# Nanobody substitutions against a TPM domain-containing protein

The target is a TPM domain-containing protein from Spirochaetales: MKKSLTLRILLGLIISLGRIFQIASLEVPPLSGYVNDNARLLSSSESSQIENYLAAVENSSGAQIVLLTIPSLEGDSLESFSIRVAEKWALGQSDRDDGILLLVAFI

The starting nanobody, numbered sequentially along its chain: EVQLVESGGGLVQTGDSLRLSCAASGSIGEIYYMAWFRQAPGKQRELVARVNFKLVPFYADFAKVRFTISRDTAKQTVYLQMSSLRPEDTAVYYCAVIAEGNKYWGQGTQVTVSS

Backbone model:
Amino acid sequence: MKKSLTLRILLGLIISLGRIFQIASLEVPPLSGYVNDNARLLSSSESSQIENYLAAVENSSGAQIVLLTIPSLEGDSLESFSIRVAEKWALGQSDRDDGILLLVAFI
Amino acid sequence: EVQLVESGGGLVQTGDSLRLSCAASGSIGEIYYMAWFRQAPGKQRELVARVNFKLVPFYADFAKVRFTISRDTAKQTVYLQMSSLRPEDTAVYYCAVIAEGNKYWGQGTQVTVSS
């Protein structure tokens, strides 16, 4: 009886701790270019046109504009994920804080 | 350890050219930008030019015509070709590298342009 109660309490604690440790923290994808269409919202032609446009904007003005699309935030906060993306991708860190992340996230 | 080694500075005359080099060594992650900054005595450090991992450059207005930035990604090296140098280009020139949220600076190389 004591072993069975102790096992149930220990199992309950493990389940509770497991729930606490299941905080969703979406991995920041690798930076592949100006357009990072992970949600597949764009055709190849559309992606290339936007890529060329954003490259021209950086070349002429210095603005670092990067597009990221993702299929789901998977329970992560938009604000927290956006900050982690901007930090990992070094947006706005080259000289003047002129980095812009355009993030499209579903659900 | 990450190290940036600048070279190519020196004393030159008005109208001369110089090529600055900066080699990054050590365990640098993904390099997103390589840049040149300069600081004249009594002035704030200012951007000269930068080039990103897609090889897209950006120049400060004073550098657009006379300076060219280029990058050798295989050697992790950035160059600044300076032509038609003027006395106001006299400064310490610094290499900077931005890699995965870290910014690294070289020790600087002196460029002095005499009349």

All structures and outcomes here are computed predictions, with no experimental confirmation.

## Tyr32His, Arg50Ile, Gly101Asp

Q: How does a nanobody with histidine in place of Tyr32, isoleucine in place of Arg50 and aspartate in place of Gly101 fare?

A: Far worse, by prediction, so the starting design remains the reference, the best so far. No reliable complex emerges. In the reference, CDR1's Tyr32 rests on target Leu31, Trp89 and Ala90, while CDR3's Gly101 only grazes the target. CDR2's Arg50 forms salt bridges with target Glu58, Asp95 and Asp98. Isoleucine cannot pair with these acids, a plausible cost.

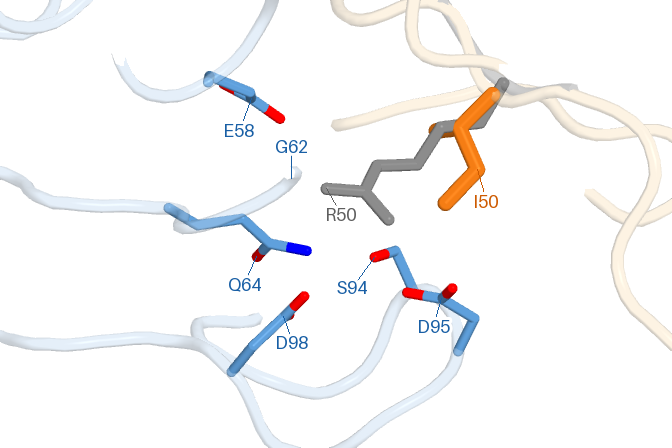
Isoleucine in place of Arg50, overlaid on the reference pose near target Glu58, Asp95 and Asp98, with the old side chain gray, the new orange and target residues blue. The close-ups each come from a single predicted structure, whose polar contacts are dashed; the text goes by what most predictions agree on, which may be fewer bonds.

## Tyr33Arg, Pro57Thr

Q: Do arginine in place of Tyr33 and threonine in place of Pro57 help or harm binding?

A: They are predicted to help, and this candidate becomes the reference. In CDR1, Arg33 keeps tyrosine's hydrogen bond to target Gln64 and reaches the backbone of target Ala90, giving up target Glu58 and Ser94. In CDR2, Thr57 preserves proline's backbone bond to target Asn59. The new Ala90 bond may contribute, though neither substitution is tested alone.

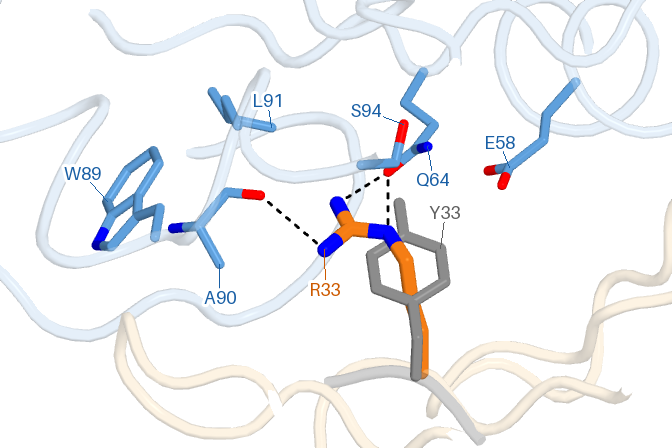
Arginine in place of Tyr33, with target Glu58, Gln64 and Ala90.

## Arg33Ile, Phe58Val, Gly101Pro

Q: What happens to binding with isoleucine in place of Arg33, valine in place of Phe58 and proline in place of Gly101?

A: It likely falls sharply, and no pose is trustworthy. Isoleucine cannot make Arg33's side-chain hydrogen bonds. Valine offers less surface than CDR2's Phe58, which covers target Ser60, Ser61, Gly62 and Arg96. Proline constrains the backbone where Gly101 bonds to target Gln93.

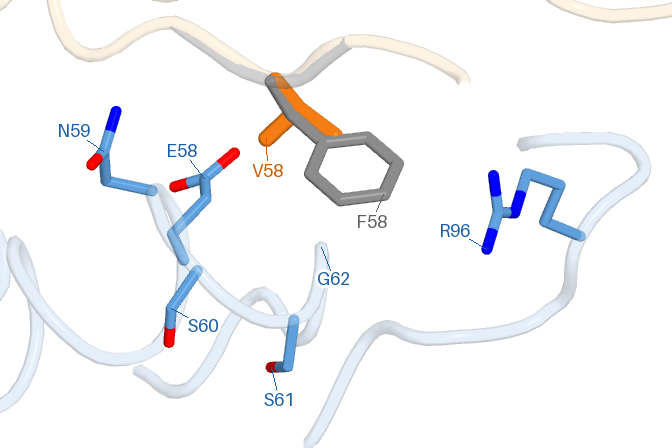
Valine in place of Phe58, overlaid on the reference pose near target Ser60, Ser61, Gly62 and Arg96.

## Arg50Ser, Asn52Val, Phe58His

Q: How would you describe the impact of serine in place of Arg50, valine in place of Asn52 and histidine in place of Phe58?

A: Strongly negative, most likely, with no dependable pose. The target's helical Glu58 normally pairs with Arg50 and accepts a hydrogen bond from CDR2's Asn52, which also bonds to target Tyr34. Serine is uncharged and valine nonpolar, so that acid may be stranded. Histidine also makes Phe58's packing surface more polar.

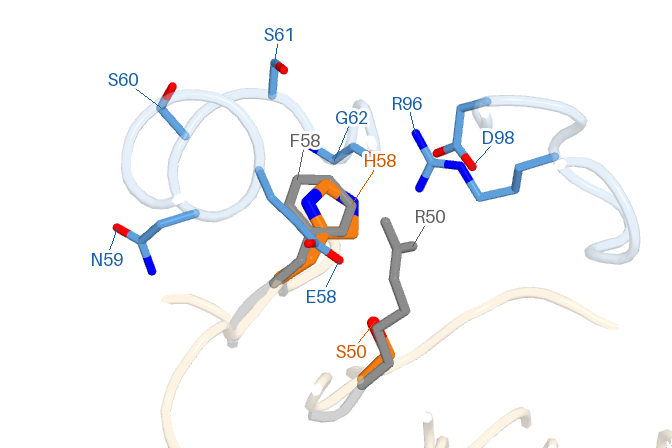
Histidine in place of Phe58 and serine in place of Arg50, overlaid on the reference pose near target Glu58, Gly62 and Asp98.

## Arg50Leu, Asn52Tyr, Glu100Gln

Q: Do leucine in place of Arg50, tyrosine in place of Asn52 and glutamine in place of Glu100 leave binding unchanged?

A: No, predicted binding drops steeply, and the pose is uncertain. CDR3's Glu100 only brushes target Lys88, so suspicion falls on the others: leucine forfeits the salt bridges to target Glu58 and Asp98, and tyrosine may overfill asparagine's space.

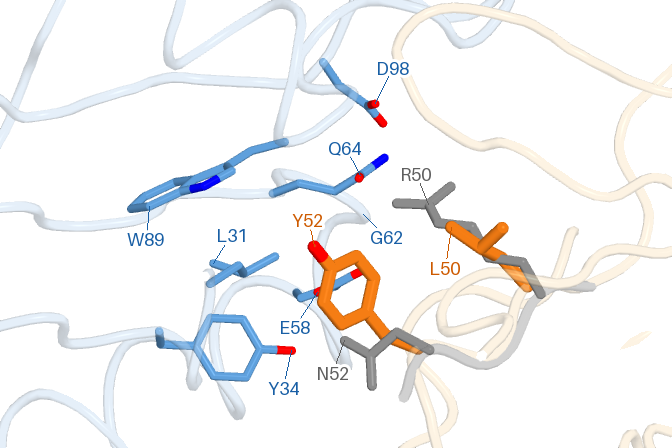
Leucine in place of Arg50 and tyrosine in place of Asn52, overlaid on the reference pose near target Tyr34, Glu58 and Asp98.

## Arg33Tyr, Gly101Ala

Q: How does the candidate with tyrosine in place of Arg33 and alanine in place of Gly101 compare with the reference?

A: It is predicted to fare worse. Tyr33 bonds to target Glu58 and Gln64 but misses the Ala90 backbone that arginine reaches. Ala101 switches its backbone bond from target Gln93 to Lys88. Either shift could matter, and the Arg33 design stays.

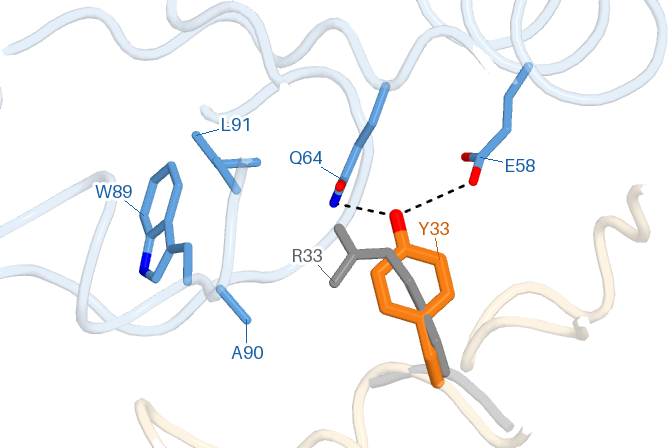
Tyrosine in place of Arg33, with target Glu58, Gln64 and Ala90.

## Tyr32Ser, Asn52Ser, Lys54Ser

Q: Plainly, do serines in place of Tyr32, Asn52 and Lys54 help or harm?

A: They do great predicted harm, leaving no credible pose. Serine is probably too small to replace Tyr32 against target Leu31 and Trp89, or CDR2's Lys54 against target Tyr34. It may also fall short of Asn52's hydrogen-bond partners.

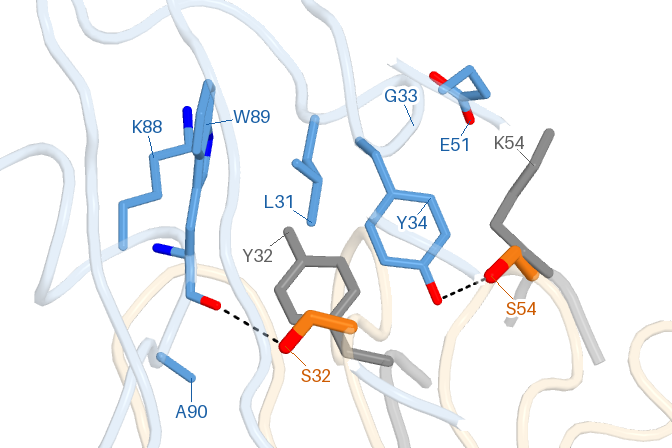
Serines in place of Lys54 and Tyr32, with target Leu31, Tyr34 and Trp89.

## Arg33Pro, Phe58Lys, Gly101Ser

Q: Where does binding go with proline in place of Arg33, lysine in place of Phe58 and serine in place of Gly101?

A: Likely far down, with no convincing complex. Proline cannot donate Arg33's hydrogen bonds, and lysine trades a flat ring for a positive charge near target Arg96. Serine may restrict the backbone that bonds to target Gln93.

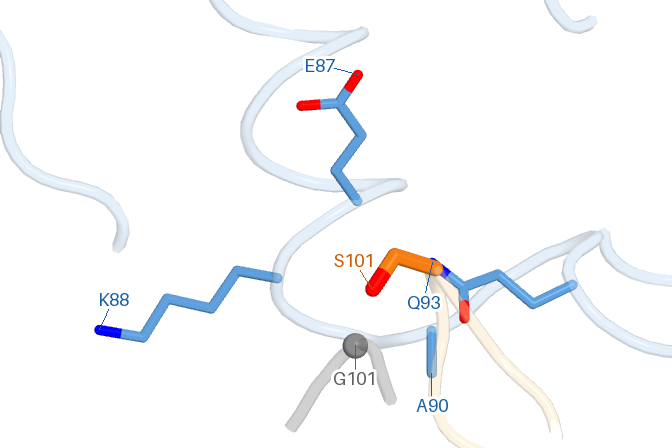
Serine in place of Gly101, overlaid on the reference pose near target Lys88 and Gln93.

## Phe58Leu, Gly101Val

Q: What is the impact of leucine in place of Phe58 and valine in place of Gly101?

A: Negative, most likely. Leu58 retains only target Gly62 from phenylalanine's broad footprint, and Val101 loses the backbone bond to target Gln93. The nanobody's Arg33 gains a salt bridge with target Glu58 but releases the Ala90 backbone. Hydrophobicity alone may not replace the ring's coverage, though valine could share the blame.

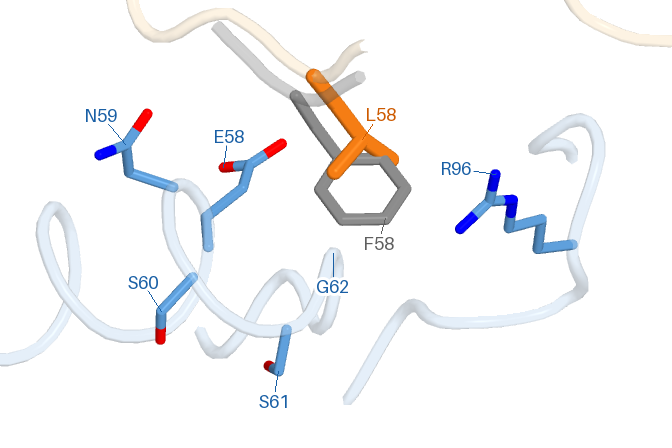
Leucine in place of Phe58, with target Ser60, Ser61, Gly62 and Arg96.

## Arg33Leu, Asn52Tyr, Val56Tyr

Q: Is binding unchanged with leucine in place of Arg33 and tyrosines in place of Asn52 and Val56?

A: No, it is expected to plunge, and the pose is unresolved. CDR2's Val56 nestles among target Tyr34, Ala55, Glu58 and Asn59. Large rings there and at nearby Asn52 probably crowd the target's helix, while leucine drops Arg33's hydrogen bonds.

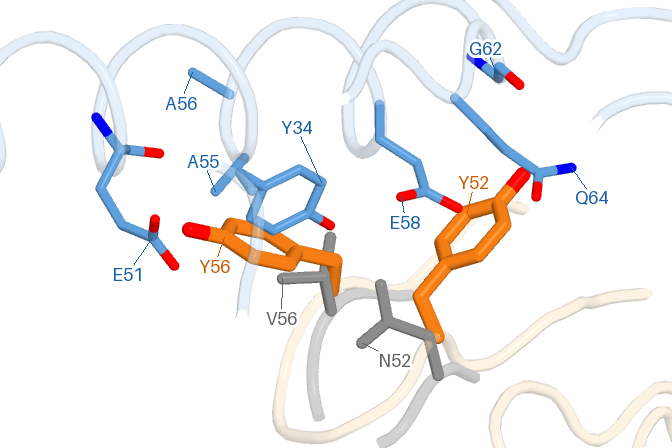
Tyrosines in place of Asn52 and Val56, overlaid on the reference pose near target Tyr34, Ala55 and Glu58.

## Asn52Tyr, Phe53Asn, Phe58Trp

Q: How does the nanobody fare with tyrosine in place of Asn52, asparagine in place of Phe53 and tryptophan in place of Phe58?

A: Much worse in the prediction, with no reliable placement. Asparagine removes the CDR2 ring lying on target Leu31 and Ser32. Tyrosine may disrupt Asn52's bonds to target Tyr34 and Glu58, and tryptophan may fit poorly over target Gly62. Their shares cannot be separated.

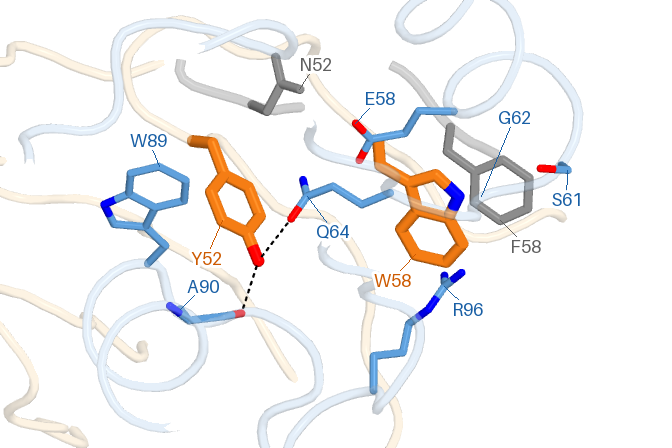
Tryptophan in place of Phe58 and tyrosine in place of Asn52, with target Glu58, Ser61 and Gly62.

## Arg33Tyr, Lys54Leu, Ile98Gly

Q: Do tyrosine in place of Arg33, leucine in place of Lys54 and glycine in place of Ile98 help or harm?

A: They help, by prediction, and form the new reference. Tyr33 now bonds to the target's Ala90 backbone and packs against Ala90 and Gln93. Leu54 extends lysine's contact with target Tyr34 to Gly33. CDR3's Gly98, like isoleucine, hardly meets the target.

Elsewhere, the nanobody's Phe37 gains target Gln93, its Lys103 gains target Ala90 and the Leu91 backbone, and its Phe58 leaves target Arg96. Removing isoleucine's bulk may let this target loop settle differently, which could explain why Tyr33 behaves differently here than alongside Ala101.

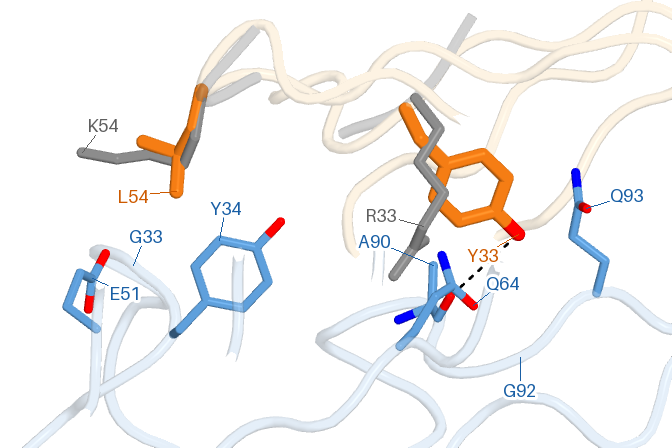
Tyrosine in place of Arg33 and leucine in place of Lys54, with target Gly33, Tyr34, Ala90 and Gln93.

## Thr57Trp, Phe58Glu, Lys103Leu

Q: What happens with tryptophan in place of Thr57, glutamate in place of Phe58 and leucine in place of Lys103?

A: Binding likely drops heavily, and no pose is secure. Glutamate removes the ring covering target Ser60 to Gly62. Leucine cannot copy the bonds from CDR3's Lys103 to the target's Leu91 and Gly92 backbone. Thr57 bonds through its backbone, so contacts say little about tryptophan's role.

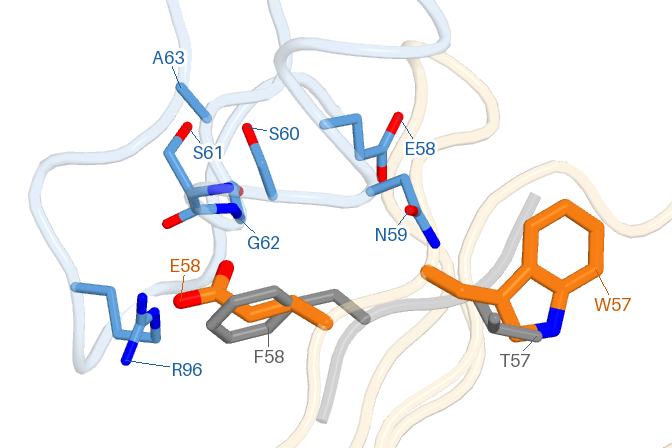
Glutamate in place of Phe58 and tryptophan in place of Thr57, overlaid on the reference pose near target Asn59, Ser61 and Gly62.

## Ala35Asn, Val56Ser, Gly101His

Q: What impact do asparagine in place of Ala35, serine in place of Val56 and histidine in place of Gly101 have?

A: Very negative, most likely, with the pose in doubt. Serine thins Val56's nonpolar contact with the target's helix. The others add bulk where CDR1's Ala35 skims target Gln93 and where Gly101 now bonds backbone to backbone with target Lys88, possibly crowding both spots.

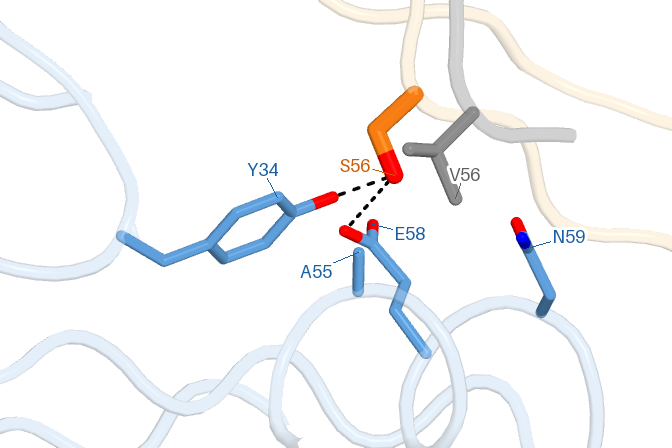
Serine in place of Val56, with target Tyr34, Ala55, Glu58 and Asn59.

## Tyr33Thr, Arg50Tyr

Q: Do threonine in place of Tyr33 and tyrosine in place of Arg50 leave binding unchanged?

A: No, predicted binding falls a long way, without a dependable pose. Threonine is probably too short to reach the target's Ala90 backbone, and neutral tyrosine cannot form Arg50's salt bridges with target Glu58 and Asp98.

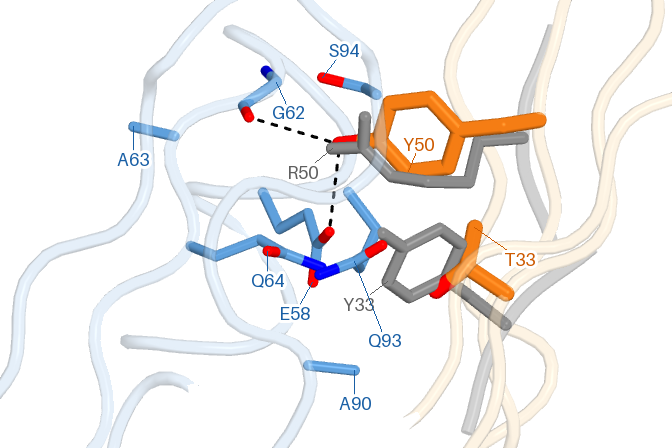
Tyrosine in place of Arg50 and threonine in place of Tyr33, overlaid on the reference pose near target Glu58, Ala90 and Gln93.

## Tyr33His, Ala35Ser, Arg50Lys

Q: How does the candidate with histidine in place of Tyr33, serine in place of Ala35 and lysine in place of Arg50 fare?

A: Better, by prediction, and it becomes the reference. His33 keeps the bond to the target's Ala90 backbone and trades tyrosine's packing for bonds to the Gly92 backbone and Gln93. Ser35 adds a hydrogen bond to target Gln93, which alanine only skims.

Lys50 loses target Gln64 and Gln93 but preserves the Glu58 and Asp98 salt bridges and the Gly62 backbone bond. It also avoids arginine's close approach to the target's positive Arg96. More hydrogen bonding and less repulsion may both contribute.

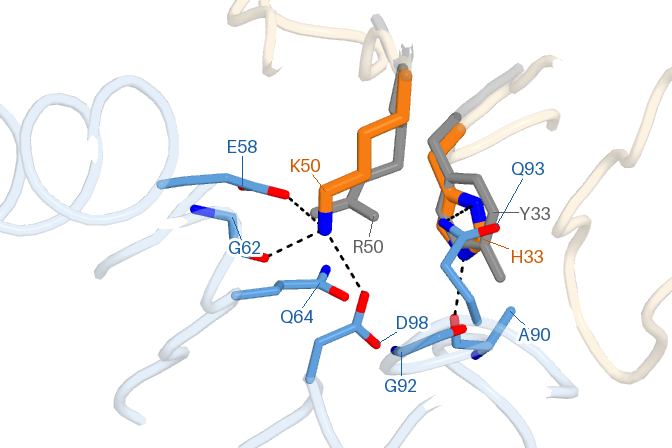
Lysine in place of Arg50 and histidine in place of Tyr33, with target Glu58, Ala90, Gly92, Gln93 and Asp98.

## Val56Pro, Lys103Arg

Q: Do proline in place of Val56 and arginine in place of Lys103 help or harm?

A: They are expected to harm binding greatly, and no trustworthy complex forms. Proline may bend CDR2 where valine meets the target's helix. Arginine keeps the charge, but its broader tip may not fit lysine's spot against the target's Leu91 and Gly92 backbone.

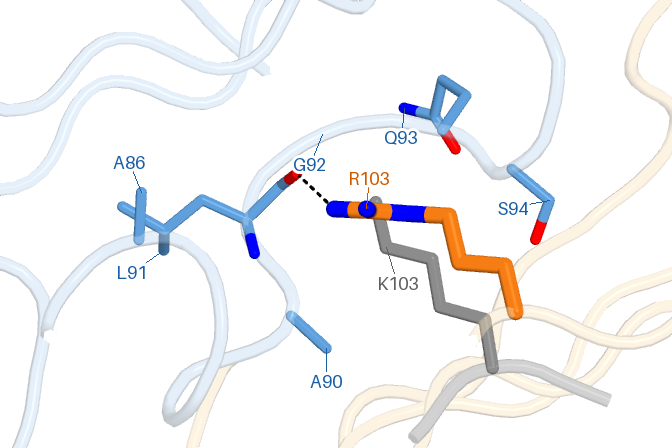
Arginine in place of Lys103, with target Ala90, Leu91 and Gly92.

## What this target wants from a binder

The best design carries His33, Ser35, Lys50, Leu54, Thr57 and Gly98, and has a confidently modelled interface and far better predicted binding than the start: EVQLVESGGGLVQTGDSLRLSCAASGSIGEIYHMSWFRQAPGKQRELVAKVNFLLVTFYADFAKVRFTISRDTAKQTVYLQMSSLRPEDTAVYYCAVGAEGNKYWGQGTQVTVSS

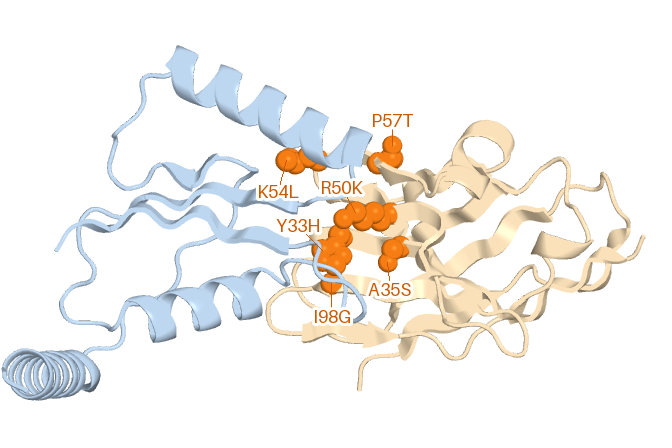
The final complex, with the target pale blue, the nanobody pale orange and side chains that differ from the start as orange spheres.

Because substitutions come in groups, these preferences are inferences. The predictions favor a positive charge at nanobody position 50, facing target Glu58 and Asp98, with compact Asn52 bonding to target Tyr34 and Glu58. Along the target's loop from Ala90 to Gln93, they favor hydrogen-bonding side chains: the nanobody's His33, Ser35 and Lys103.

Around this polar center, they favor the nanobody's aromatic Tyr32 and Phe53 near target Leu31, Phe58 over target Ser60 to Gly62, and aliphatic Leu54 and Val56 near target Tyr34, with glycine at nanobody positions 98 and 101.

In the nanobody, the predictions argue against neutralizing position 50, putting bulky rings at 52 or 56, removing the aromatic rings, placing an aliphatic side chain at 33, introducing proline at 33 or 56, or giving Gly101 a side chain.